# Mutations in a minibinder against a cryptic loci regulator 2 N-terminal domain-containing protein

The target is a cryptic loci regulator 2 N-terminal domain-containing protein from *Aureobasidium pullulans*, possibly a single domain of it. Its site combines strands and helices bearing aromatic and aliphatic side chains with loops carrying several arginines.

Target sequence: MNIAPAPPAPQPPPVPQPQANQVVNIWLSNQNGSNGVGRVPNIVGYLQVLANHPMFAQFLGNLNKSFFDQYGLSFNFQDLPQGYTLWWKARRGNPTNQQGQVQGAFFVYGHPRGRFESASTFAVHVNSMRTGLNCVCRRC

Starting 64-residue binder: PPLPYTSKEYQLRLLMAIANGEPVDADADADADDDDADADADGGGRYSWYNYSLAQLLELIESQ

A model of the two together, with the target as the first chain:
């Protein structure tokens, strides 16, 4: 009869992993160097997203993903830095689709030089807070 | 006095205008100095686009 198949290979031993493979909870409100001066929108159309609202958690999830995509670190951001607030505004033009959903974007306000238009643009600023290096974000 | 731009009543009027198909005007805020038109079709650039129902946006306004 045919030769029996080889036995299953043993599982490889755990590979040492860098610290970046673990999910680390980050409270940005406890970080220094954020440069948040509390600047907020001064025109119509912005809806504030308070920290206890589900849309805030969705933005933080997008920040987690964007930070991982840009820097390879698995952080679980818990809040925004002091002096920063989250807003949502409908896309200009005709934002409503056939299902009656409204397309819009999140904006982070607080920086004295202007808003951040997404988790991706804000992640650059967040990384400078983490590293203490010179900030290369679009507002610094 | 309450800020009219952020008042719940004004935000509800804006949401109803959107629901009735009225166009959303360009942002006159100085912070919108970059062109938003590039984000219309591709979802790229500095913006990330999200869709919410009118009911979800109403609930957001009421949560203020």

All structures and outcomes are computed rather than measured, with each effect judged by comparing predicted interfaces. Each design is made from and compared with the template, the best binder up to that point. Mutated positions always belong to the binder, and target residues are marked as such.

## V24A/I61G

V24A/I61G is predicted to bind worse and is dropped. V24 rests against target R91, R92 and P95 and shares a backbone hydrogen bond with target G93, whereas alanine only grazes target V44. Glycine gives up most of I61's contact with target L47. Either loss of nonpolar bulk could be responsible.

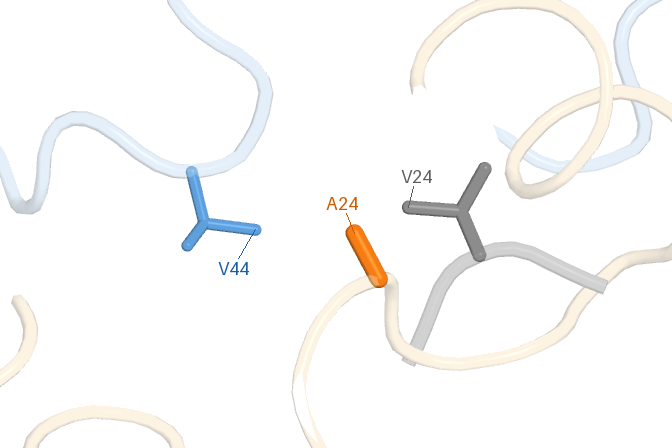
V24A near target V44, with the old binder overlaid on the new pose, the old side chain gray, the new one orange and target residues blue. Each close-up shows one of several predicted models, with close polar atoms joined by dashes; a bond that most other predictions lack is treated as absent in the text.

## V24I/Y47Q

With V24I/Y47Q the modelled interface deteriorates, so the template stands. Isoleucine keeps target G93 and P95 but loses R91 and R92. Y47 lies against target F107 and E117 and hydrogen-bonds to target R115; glutamine holds none of these, suggesting that the ring matters.

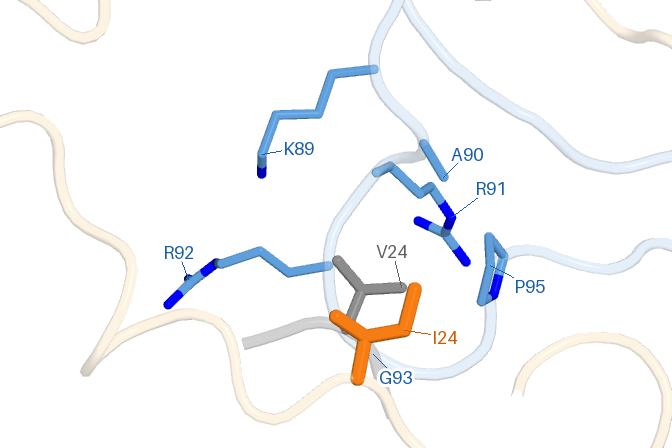
V24I beside target R91, R92, G93 and P95.

## D34R/S63A

D34R/S63A leaves predicted binding about the same and is not adopted. The charge reversal removes a salt bridge to target R138 but also a likely repulsion from target E117, which may offset it. Alanine, like serine, only brushes target L50 and H53.

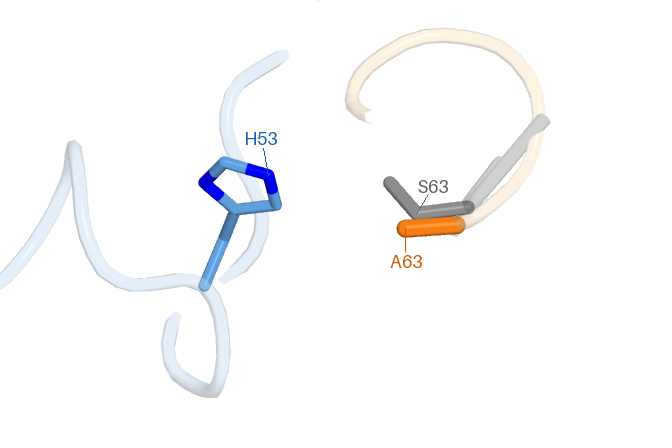
S63A near target H53.

## D25W/A32Y

The modelled interface is essentially unchanged by D25W/A32Y, and the template stays. D25 and A32 skim target K89 and R115, respectively, and both new rings merely skim target R92. Neither appears to find a surface to settle against.

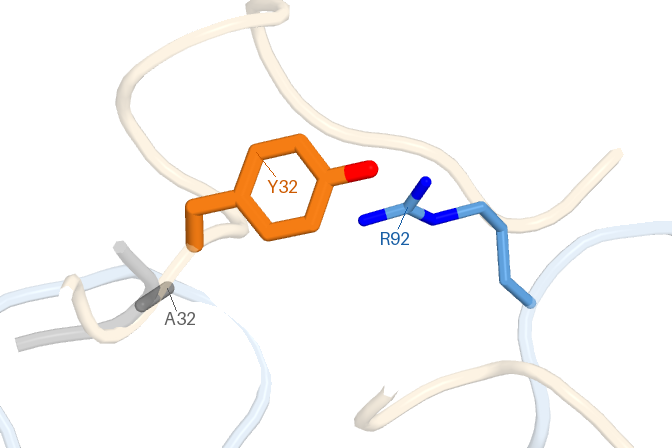
A32Y near target R92, with the old binder overlaid on the new pose.

## L12R/Y52F

L12R/Y52F is predicted to bind better and becomes the template. On the binder's strand, F52 keeps tyrosine's place among target M55, W88 and F106 and its backbone hydrogen bond with target V102. The hydrogen bond to target Q58 gives way to simple packing. This largely nonpolar pocket may prefer a ring without a hydroxyl. Neither residue at position 12 engages the target consistently, but an indirect contribution cannot be excluded.

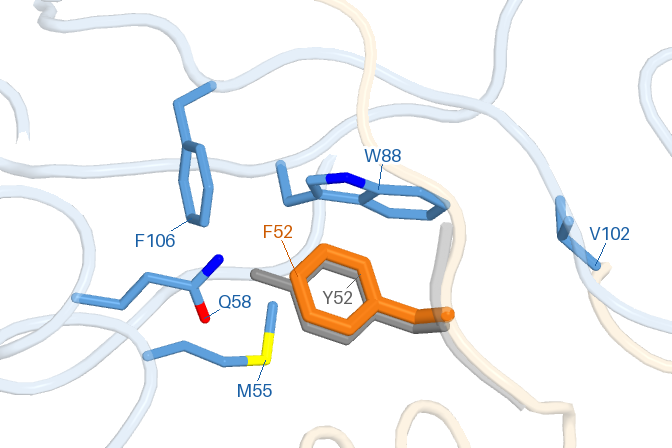
Y52F among target M55, Q58, W88, V102 and F106.

## D35A/S63Q

D35A/S63Q is predicted to bind worse and is discarded. Loop position 35 has no stable partner before or after, and glutamine in the last helix remains at the fringe of target L50 and H53, also grazing N52. These contacts do not explain the decline, although elsewhere binder D29 loses packing with target I43 and Y46.

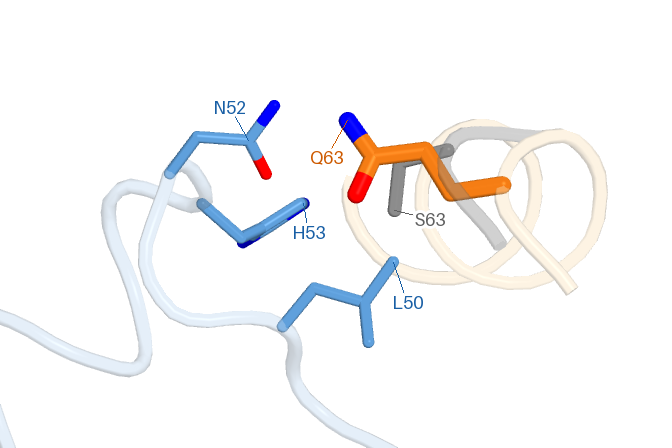
S63Q near target L50, N52 and H53.

## Q11Y/I18D

Under Q11Y/I18D the modelled interface deteriorates sharply, and neither mutation is kept. In the first helix, tyrosine retains glutamine's contact with target L47 and adds hydrogen bonds to the backbone of target G45 and A90. Aspartate bonds to target T96 but forfeits isoleucine's packing against target A90 and P95. The binder shifts, perhaps to accommodate the larger ring or a charge beside nonpolar residues.

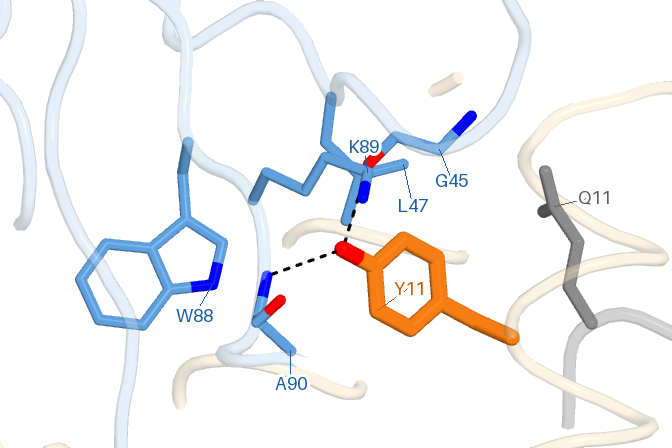
Q11Y near target G45, L47 and A90, with the old binder overlaid on the new pose.

## Y5D/I18V

Y5D/I18V is predicted to bind about as well as the template, which is retained. Aspartate loses Y5's contacts with target V40 and W87, suggesting that they are dispensable. Valine still meets target P95, though not A90, and the backbone hydrogen bond to target T96 passes to binder A19.

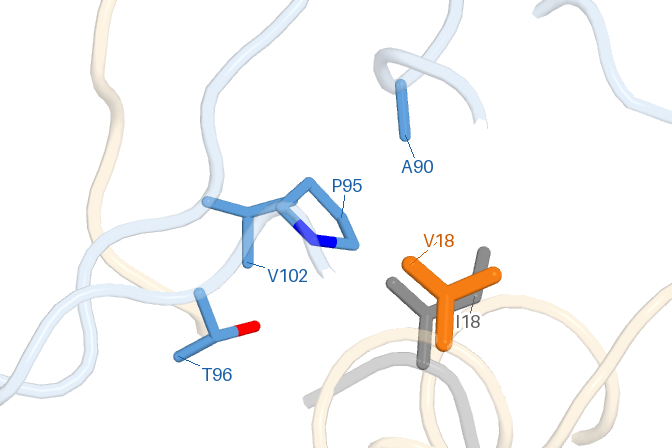
I18V beside target A90, P95, T96 and V102.

## Y47N/E59Y

Predicted binding is worse for Y47N/E59Y, which is set aside. Asparagine cannot reproduce the ring's packing against target F107 and E117, making only glancing contact with target E117 and S118. In the last helix, E59Y trades a hydrogen bond to target H53 for packing against it.

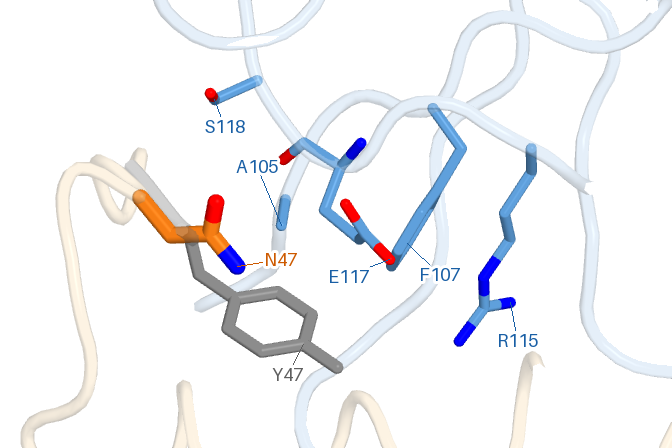
Y47N near target F107, E117 and S118.

## Y10E/Y47F

With Y10E/Y47F the modelled interface improves, and both mutations enter the template. Phenylalanine preserves the contacts with target F107 and E117 that glutamine and asparagine lose, so position 47 seems to need the ring rather than the hydroxyl. E10 still lies against target V44, while neighbouring binder Q11 gains contact there and a hydrogen bond to the backbone of target Y46. Either mutation could supply the gain.

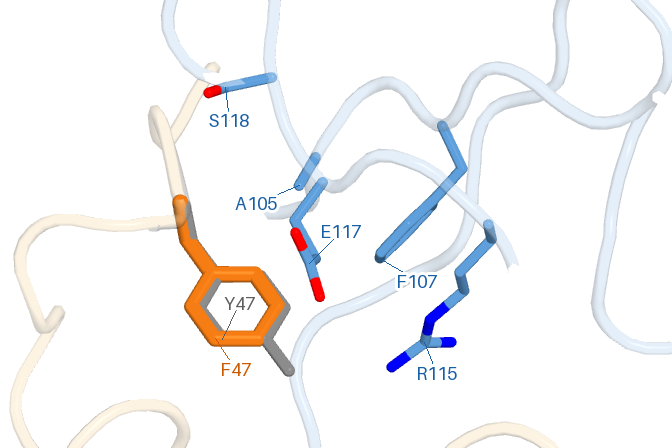
Y47F near target F107, R115 and E117.

## G43A/S48P

G43A/S48P is predicted to bind worse and goes no further. Alanine loses a faint contact with target R91. Proline settles against target S118, replacing serine's light contacts across target G104 to F106, E117 and S118. Both mutations restrict the backbone, which may strain this binder loop.

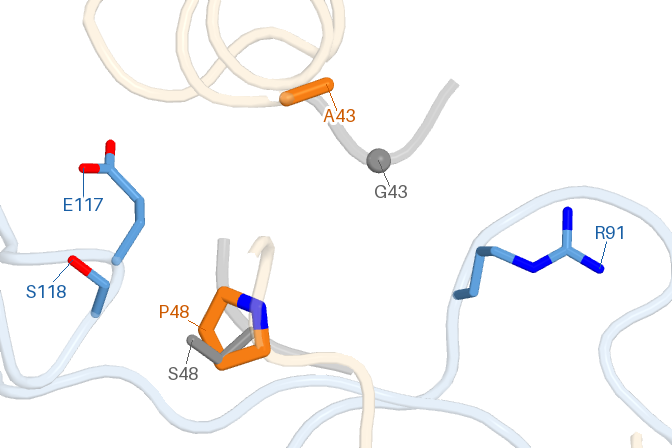
G43A/S48P near target R91, E117 and S118.

## T6Y/D35A

The modelled interface deteriorates with T6Y/D35A, leaving the template in place. Tyrosine reaches target V44 from a previously unengaged position, but binder Q11 loses its hold on target V44 and Y46. In this template D35 forms a salt bridge with target R115, which alanine removes along with a close approach to the like-charged target E117.

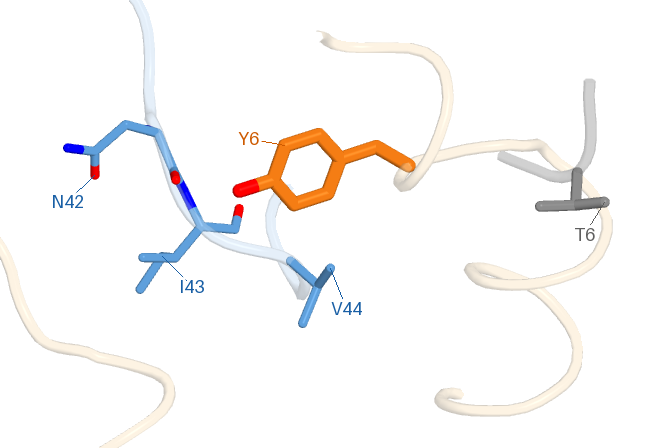
T6Y near target N42, I43 and V44, with the old binder overlaid on the new pose.

## F47Y/W49K

F47Y/W49K is predicted to bind far worse and is rejected. W49 spans target R91 and the strand from Q103 to A105, whereas lysine finds no lasting partner. The pose changes, and residue 47 moves from target F107 and E117 to target R91 and A105. Since earlier templates accommodate Y47, the likelier cause is replacing a broad ring with a positive charge beside an arginine.

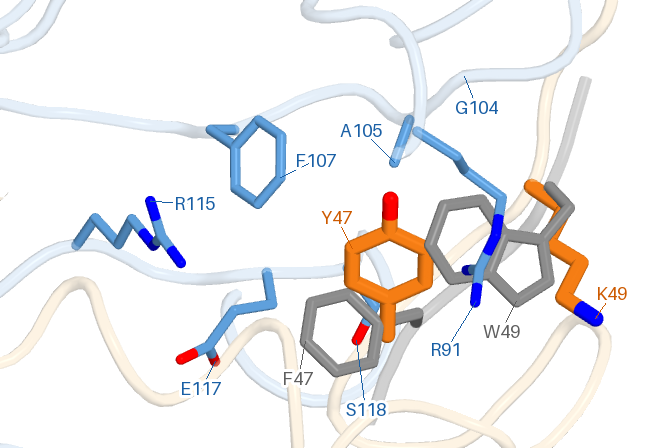
F47Y/W49K near target R91, A105, F107 and E117.

## V24T/W49L

With V24T/W49L the modelled interface deteriorates, and the template is kept. Threonine, similar to valine in shape but polar, loses target R92, G93 and P95. Leucine only grazes target Q103 and G104, suggesting that hydrophobicity alone cannot replace tryptophan's flat surface.

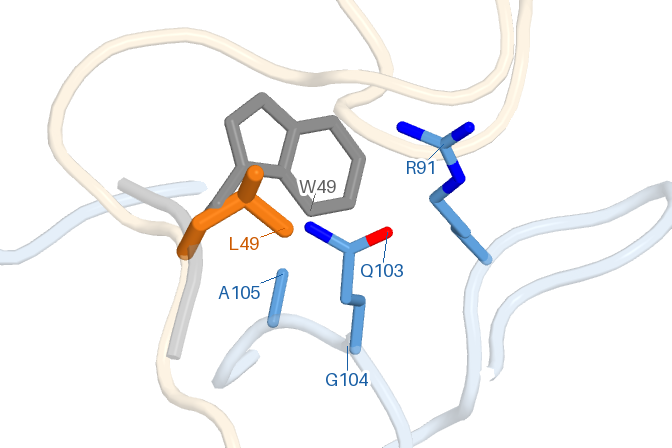
W49L beside target R91, Q103, G104 and A105.

## I18L/I61A

I18L/I61A is predicted to bind worse and is not carried forward. Leucine preserves I18's contacts with target P95, T96 and V102, whereas alanine scarcely reaches target L47, on which I61 rests. Truncation at position 61 is the more plausible cause, consistent with the design containing I61G.

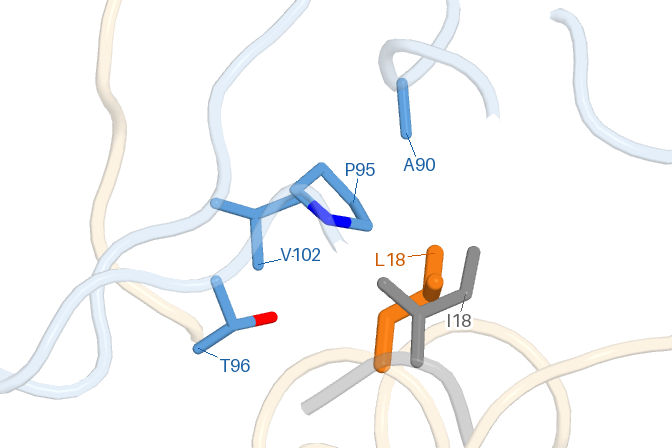
I18L beside target A90, P95, T96 and V102.

## S48P/Y50F

Predicted binding worsens with S48P/Y50F, so neither mutation is adopted. Proline again leans on target S118. F50 keeps the backbone hydrogen bond with target G104 and the contact with target F106, but lacks the hydroxyl that bonds to target N62. Because S48P also occurs in an earlier unfavorable design, the hydroxyl's value remains uncertain.

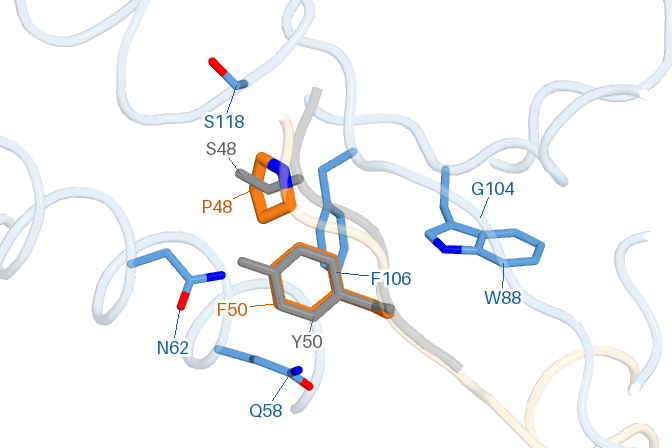
S48P/Y50F near target N62, G104, F106 and S118.

## D34E/L60V

D34E/L60V makes little difference to the modelled interface and does not replace the template. Glutamate loses D34's salt bridge to target R139. Valine retains target H53 and M55 but not L47 or V49; binder L57 now reaches target L47, possibly compensating.

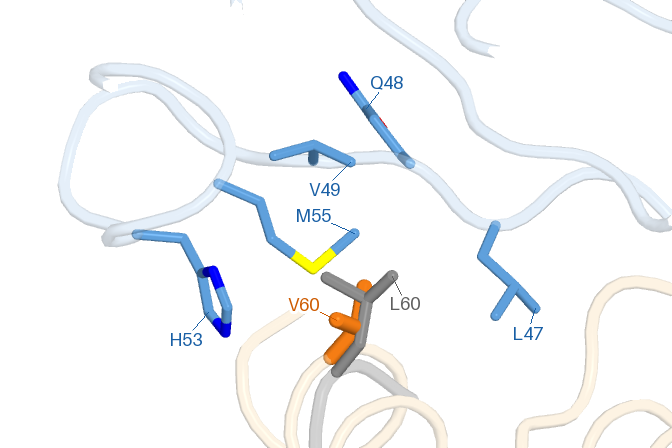
L60V near target L47, V49, H53 and M55.

## Y10E/L12R/Y47F/Y52F

The best design overall carries Y10E/L12R/Y47F/Y52F. It is predicted to bind better than the starting binder, and its interface is modelled with confidence.

Final sequence: PPLPYTSKEEQRRLLMAIANGEPVDADADADADDDDADADADGGGRFSWYNFSLAQLLELIESQ

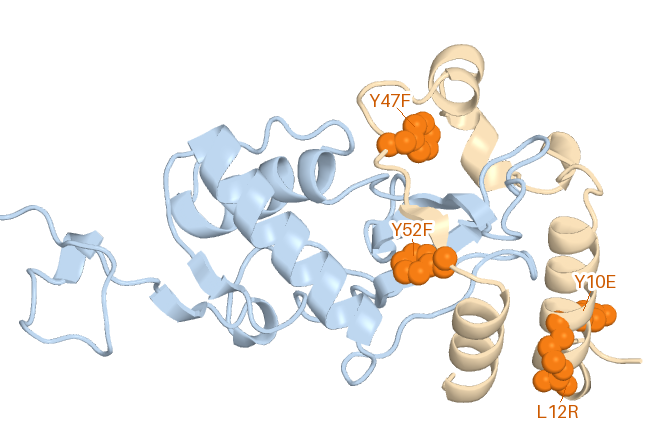
The final complex, with the target pale blue, the binder pale orange and the Y10E/L12R/Y47F/Y52F side chains as orange spheres.

## What the target wants from a binder

Because the mutations come in pairs, preferences at single positions are inferences. The predictions favor an aromatic stretch in the binder: F47 against target F107 and E117, W49 across target R91 and Q103 to A105, Y50 bonded to target N62, and F52 among target M55, W88 and F106. Backbone hydrogen bonds tie this stretch to target V102 and G104.

Around it, they favor aliphatic side chains at binder positions 18 and 24, beside target P95, and at 57, 60 and 61, over target W88, M55 and L47. Acidic binder residues at 29, 31, 35 and 40 complement target R39, R115 and R92, while binder positions 5, 25, 32 and 34 appear tolerant.

The predictions argue against removing the rings at binder positions 47 or 49, truncating I61 or D35, replacing V24, placing proline at 48, or combining a bulky residue at 11 with a charge at 18.